The target is a carboxypeptidase-like regulatory domain-containing protein from Flavobacteriaceae.

Target sequence: MTTGILIGLISCSKKIYSCGLEPVLNIVSIDSEILNLKRIGIADTTLASISGKIYAKSINEKDTLTDNFAFTNIWVRDLKTDSLIGTTSDSKGEFQFTMPASEYDLQVQFIGFNNLKVKNVKVGTGEIISFSAILGQGDGTTEYKWNQVEFYNNTNK

Starting minibinder: DKKEKKEIEKYLDKLVEIYKKYKGNGSRKYVKEMQDLMAEFIKKFPEYTLHFEEIFYEYLKRR

All structures and binding outcomes here come from computation, not from experiment.

What does p.Gln35Glu do in the binder's second helix?

Predicted binding is reduced. Gln35 hydrogen-bonds to the backbone of target Ala70 and rests against target Phe110, whereas Glu35 only lies against target Phe69. Losing that bond while placing a charge among aromatic rings may outweigh a new salt bridge from binder Arg28 to target Asp67. The starting design remains the parent sequence, the one on which changes are tried.

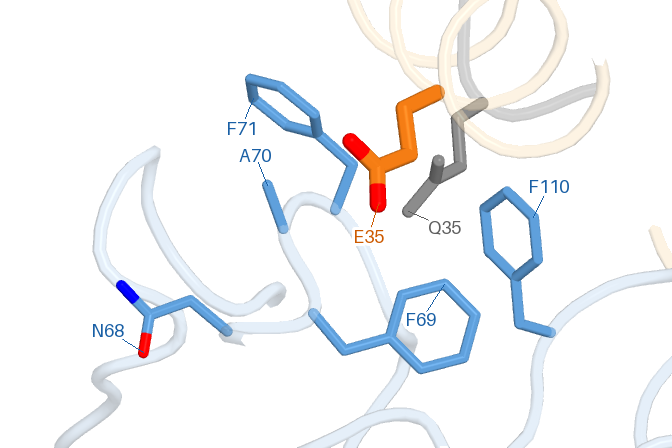
The p.Gln35Glu change near target Phe69, Ala70 and Phe110, with the old side chain gray, the new one orange and target residues blue. Throughout, dashed lines are the polar contacts of just the one model drawn; the text goes by what most predictions agree on, which may be fewer bonds.

How does p.Tyr19Trp, a larger ring in the first helix, fare?

Predicted binding is essentially unchanged, and the change is not kept. Tryptophan preserves the contact with target Ile111 and also reaches Gly112. As the binder shifts, its Arg28 gains a salt bridge to target Asp67 and its Lys23 loses one to target Asp139, so the effects may cancel.

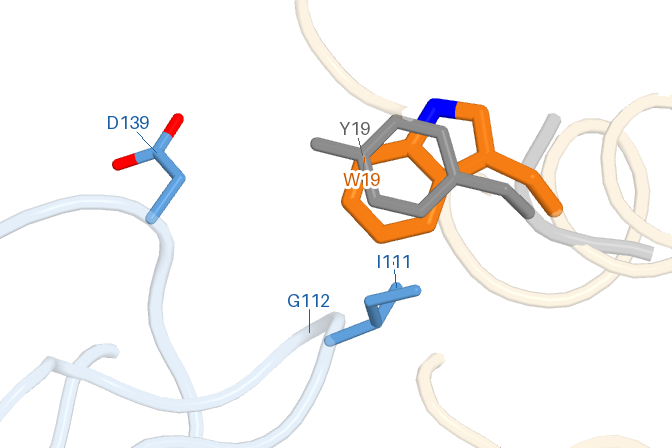
The p.Tyr19Trp change beside target Ile111, Gly112 and Asp139.

And p.Tyr22Leu, one turn along that helix?

Predicted affinity decreases. Tyr22 sits against target Ile27, Gly112 and Gln137, hydrogen-bonding to the Gly112 backbone and to Gln137. Leucine offers only a backbone hydrogen bond with Gln137, which suggests that the site suits a ring tipped with a hydroxyl. Tyrosine stays.

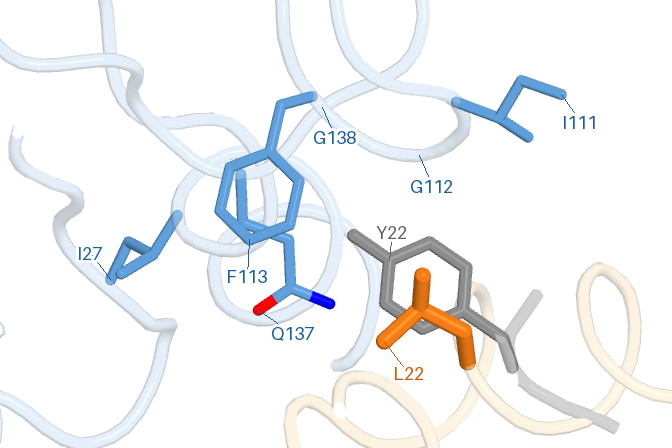
The p.Tyr22Leu change among target Ile27, Gly112 and Gln137.

What follows from p.Ala39Gly in the second helix?

Predicted binding is improved, and Gly39 enters the parent sequence. The alanine methyl group leans on target Phe71, which glycine hardly reaches. Removing it might give the ring more room, but the contacts alone do not explain the gain.

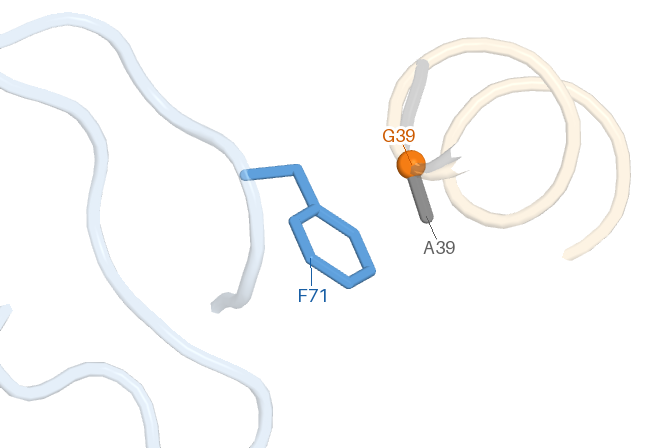
The p.Ala39Gly change at target Phe71, with the old binder laid onto the new pose.

What happens with p.Val31Arg, earlier in the same helix?

This trial reduces predicted binding, so valine stays. Arginine retains valine's contacts with target Phe69 and Phe113 and adds a salt bridge to target Asp67, but the binder moves. A compact, nonpolar side chain probably suits these two rings better than a long, charged one.

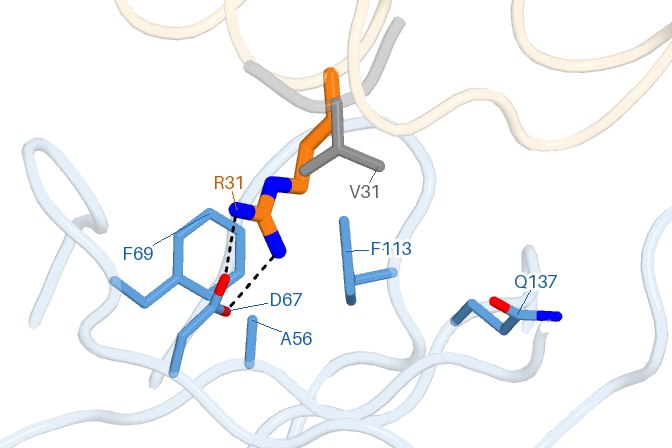
The p.Val31Arg change with target Asp67, Phe69 and Phe113.

How does the loop between the first two helices respond to p.Gly26Thr?

Predicted affinity decreases, and the parent sequence stands. Gly26 only brushes the target, while threonine lies against target Gly112, Phe113 and Gln137 and forms hydrogen bonds with Ser58 and Gln137. In the shifted pose, however, binder Tyr22 loses its hold on target Gly112, and binder Lys23 its salt bridge to target Asp139. The new contacts seem to displace more valuable ones.

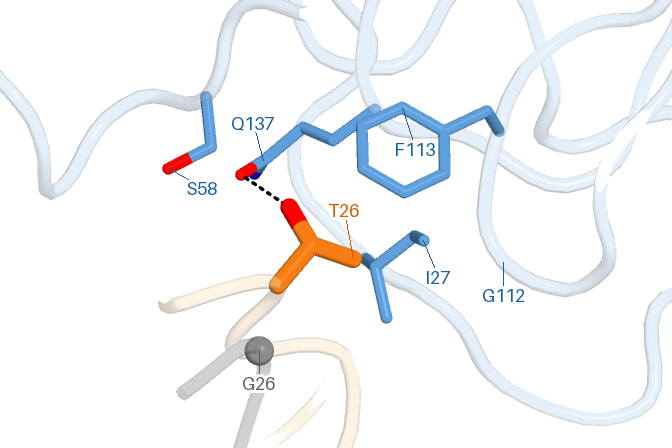
The p.Gly26Thr change among target Ser58, Gly112, Phe113 and Gln137.

What comes of pairing p.Arg28Gln in the second helix with p.Glu54Phe in the third?

Predicted binding is greatly reduced, and neither change is kept. Arg28 rests on target Leu65, whereas glutamine merely grazes target Ser58 and Thr66. Binder position 54 has no lasting target contact before or after. The pose shifts, and the trial cannot separate the cost of losing arginine from that of putting a hydrophobic ring outside the interface.

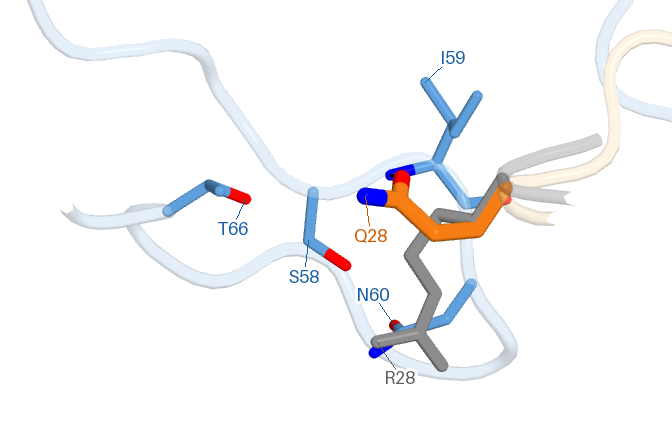
The p.Arg28Gln change near target Ser58 and Thr66, with the old binder laid onto the new pose.

What is the effect of p.Asn25Lys in the binder's loop?

Predicted affinity decreases sharply, so asparagine stays. Asn25 scarcely meets target Ile27, while Lys25 makes a backbone hydrogen bond with target Asn60. The binder shifts, gaining contacts with target Ile111 and Phe71, but its Tyr22 again comes away from target Gly112. That loss may contribute to the drop.

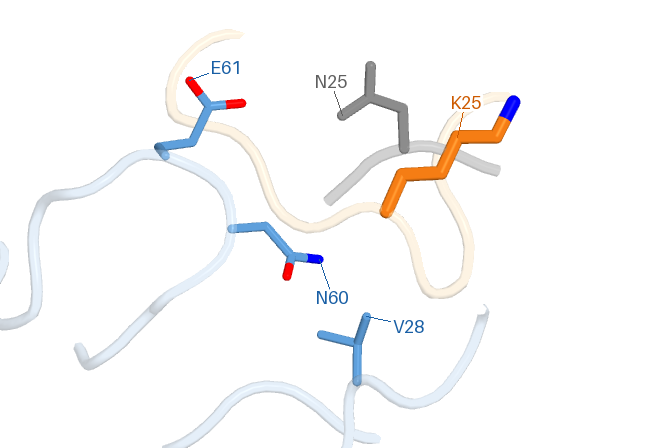
The p.Asn25Lys change near target Val28, Asn60 and Glu61.

What about p.Arg62Tyr, at the end of the third helix?

Predicted binding stays about the same, and the parent sequence is retained. Neither residue holds a steady contact with the target. The pose moves so that binder Leu15 and Met34 meet target Ile111 in place of binder Tyr19, apparently an even exchange.

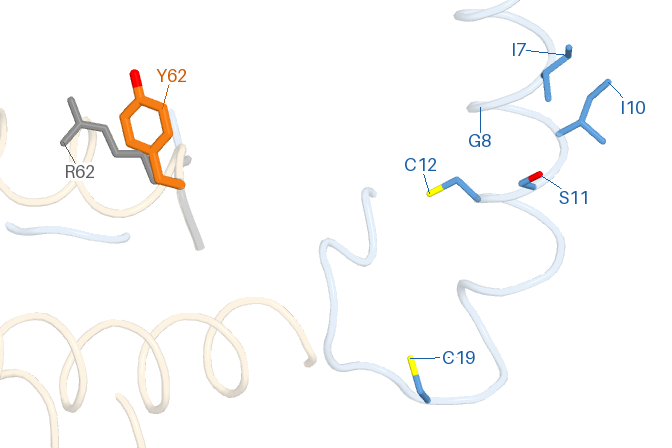
The p.Arg62Tyr change with target Ile7, Ile10 and Cys12.

How does p.Glu54Asn, also in the third helix, turn out?

It reduces predicted binding and is dropped. Neither glutamate nor asparagine touches the target consistently, so direct contacts do not explain the result, although the pose shifts. Asparagine is a poorer helix former and lacks the negative charge, and either could matter indirectly.

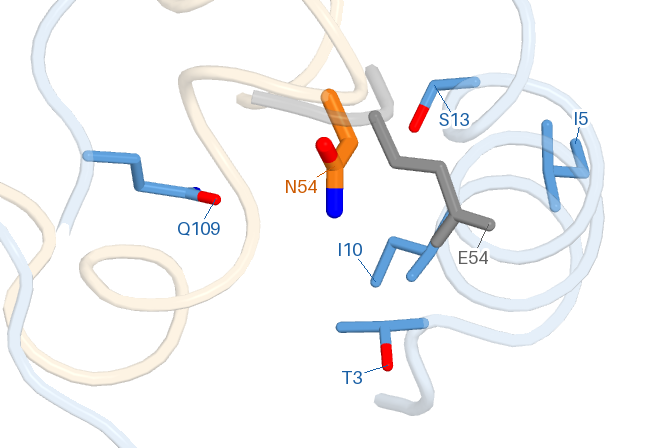
The p.Glu54Asn change with target Ile5, Ile10 and Gln109.

What if p.Gln35Glu returns alongside p.Glu53Pro in the third helix?

Predicted affinity increases, and both changes join the parent sequence. This time Glu35 keeps the hydrogen bond to the target Ala70 backbone, lying against Phe69 and Ala70 while leaving Phe110. Pro53 still rests on target Gln109 but gives up glutamate's hydrogen bonds to target Gln109 and Asn115 and its contact with Ile111. Proline may reshape the helix and help the binder settle differently, but it is not tested alone, so the gain belongs to the pair.

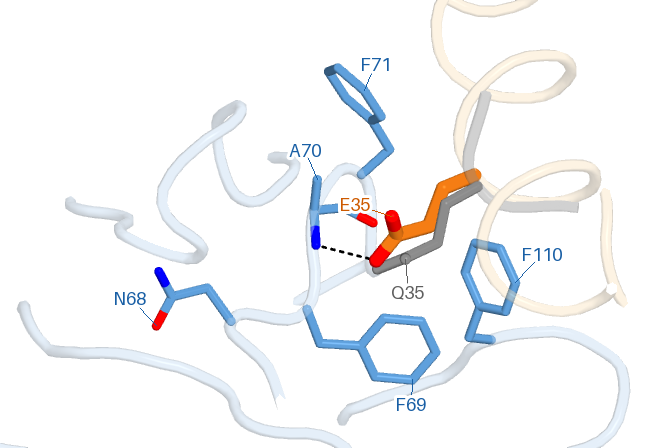
The p.Gln35Glu change of this pair, beside target Phe69, Ala70 and Phe110.

How do p.Asn25Lys in the loop and p.Met38Val in the second helix fare together?

Predicted binding is reduced, and the pair is set aside. Lys25 skims target Leu25, Asn26 and Val28, where asparagine has no steady contact. Val38 keeps methionine's contact with target Phe110 and adds Ile111. The shifted loop gains backbone hydrogen bonds, but binder Tyr22 leaves target Gly112 and binder Ile42 leaves target Phe71. This trial alone cannot assign the loss to either change.

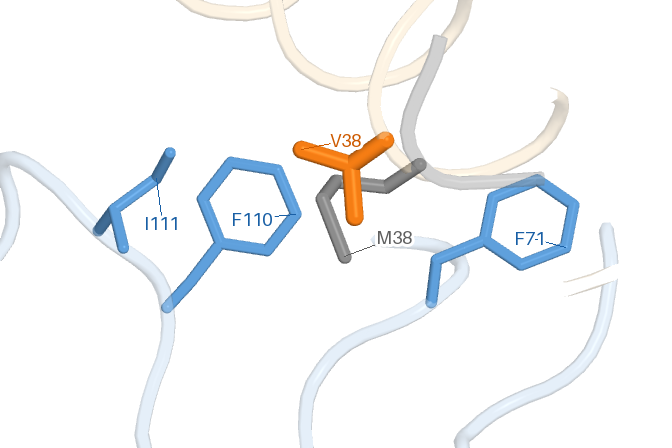
The p.Met38Val change of this pair, with target Phe71, Phe110 and Ile111.

What does p.Asn25Lys do by itself on this parent sequence?

There is a large decrease in predicted affinity, and asparagine is kept. Lysine makes only glancing contact with target Ile59, Asn60 and Gln137, and the pose shifts, letting binder Tyr30 hydrogen-bond to the target Ile111 backbone. These contacts do not account for the loss. The loop's shape may depend on asparagine, which readily adopts turn conformations.

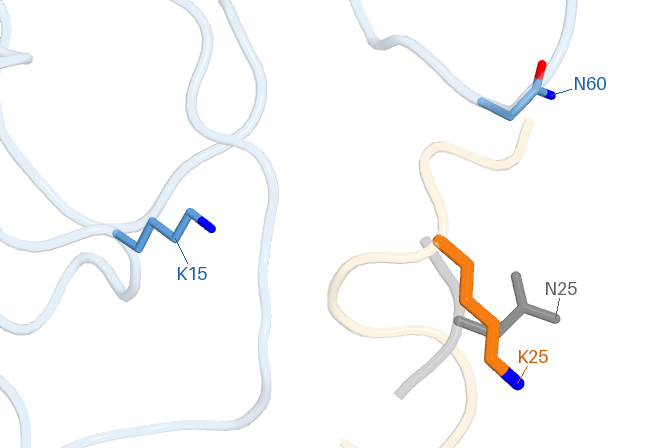
The p.Asn25Lys change near target Lys15 and Asn60.

And p.Gly26Thr on the same parent sequence?

Predicted binding is again reduced, so glycine stays. Where Gly26 hardly meets the target, threonine presses against target Gly112, Phe113 and Gln137 and hydrogen-bonds to Gln137. Binder Tyr22 once more loses target Gly112, and binder Lys23 loses target Asp139. Threonine appears to compete with Tyr22 for the same patch.

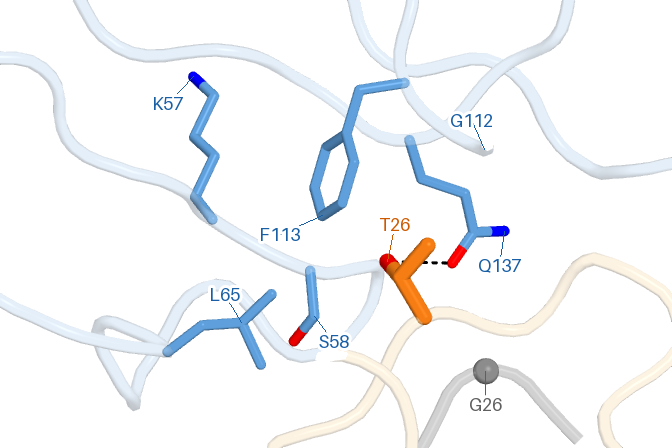
The p.Gly26Thr change near target Gly112, Phe113 and Gln137, with the old binder laid onto the new pose.

What happens when p.Met38Val is made alone?

Predicted binding is improved, and Val38 is carried forward. Both side chains sit against target Phe110. Binder Gly26 gains a backbone hydrogen bond with target Ser58, while binder Leu50 loses contact with target Gly86. The shorter, less flexible valine may cover the ring at a lower cost in ordering. The result also points to lysine as the cause of the earlier pair's loss.

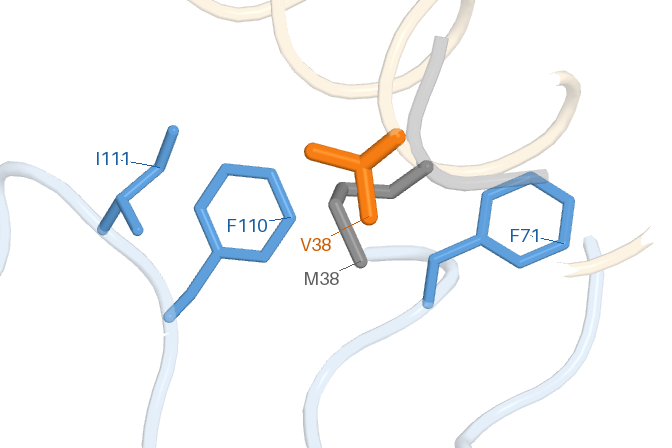
The p.Met38Val change alone, with target Phe71, Phe110 and Ile111.

With Val38 in the binder, what does p.Gly26Thr do?

Predicted affinity decreases steeply, and the change is discarded. Glycine's backbone hydrogen bond with target Ser58 gives way to threonine's packing against Ser58 and Gln137 and a backbone bond with Gln137. The binder moves, and its Tyr22 loses both target Gly112 and Phe113. The loop probably needs glycine's small size or backbone freedom.

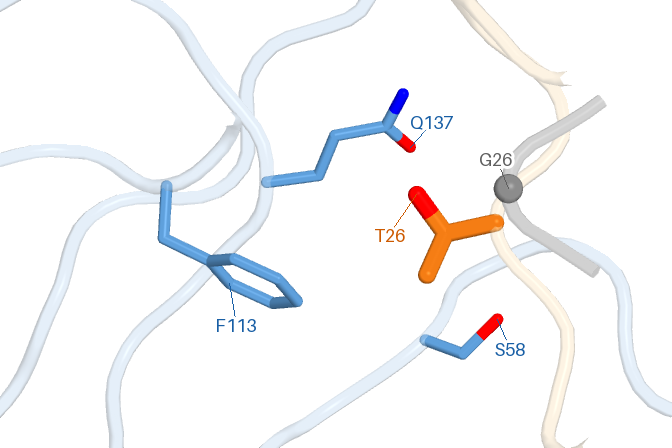
The p.Gly26Thr change beside target Ser58, Phe113 and Gln137.

How does p.Ser27Pro, at the next loop position, fare?

Predicted binding is strongly reduced, so serine stays. Serine only brushes target Asn60, and proline only brushes target Ile59. Binder Asn25 gains a contact with target Leu25, but hydrogen bonds vanish between binder Gly26 and target Ser58 and between binder Tyr19 and target Asp139. Proline's constrained backbone may distort the loop.

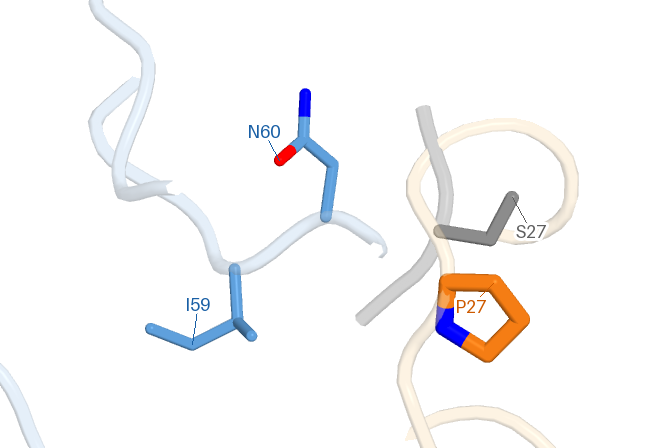
The p.Ser27Pro change near target Ile59 and Asn60.

The best design overall carries p.Gln35Glu, p.Met38Val, p.Ala39Gly and p.Glu53Pro. Its predicted binding is greatly improved over the start, and its interface is modelled with confidence.

Final minibinder: DKKEKKEIEKYLDKLVEIYKKYKGNGSRKYVKEMEDLVGEFIKKFPEYTLHFPEIFYEYLKRR

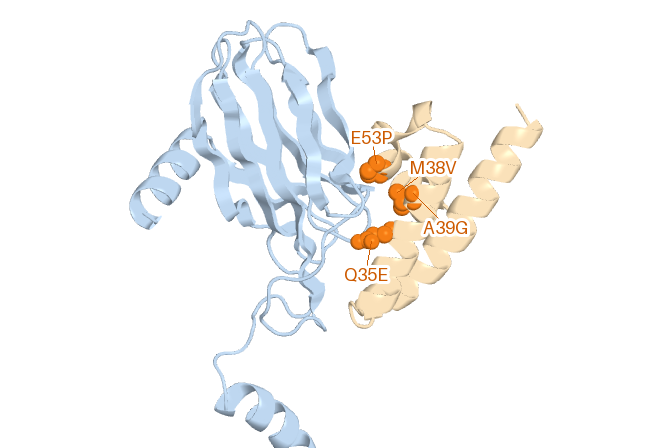
The whole final complex, with the target pale blue, the binder pale orange and side chains that differ from the start as orange spheres.

What does this target want from a binder?

The predictions favor nonpolar cover for the target's loops. Binder Leu15, Met34, Phe52, Phe56 and Tyr57 surround target Ile111, while binder Val31, Val38 and Ile42 meet target Phe113, Phe110 and Phe71 respectively. Binder Leu50 rests on target Trp75. Among the residues tried in the second helix, the smaller ones are preferred: valine at 31 and 38, and glycine at 39. Glu35 and Pro53 are favored as a pair.

Around this core, the models favor tyrosine at binder position 22, hydrogen-bonded to the target Gly112 backbone. The final model also pairs binder Tyr19 and Lys23 with target Asp139, and the positively charged binder Arg28 with target Glu61 and Asp67.

The predictions favor leaving the binder's loop as Asn25, Gly26 and Ser27, avoiding lysine, threonine and proline at those respective positions. They also argue against leucine at 22, arginine at 31 and asparagine at 54. Extra contacts do not by themselves increase predicted affinity, particularly when binder Tyr22 is displaced along the way.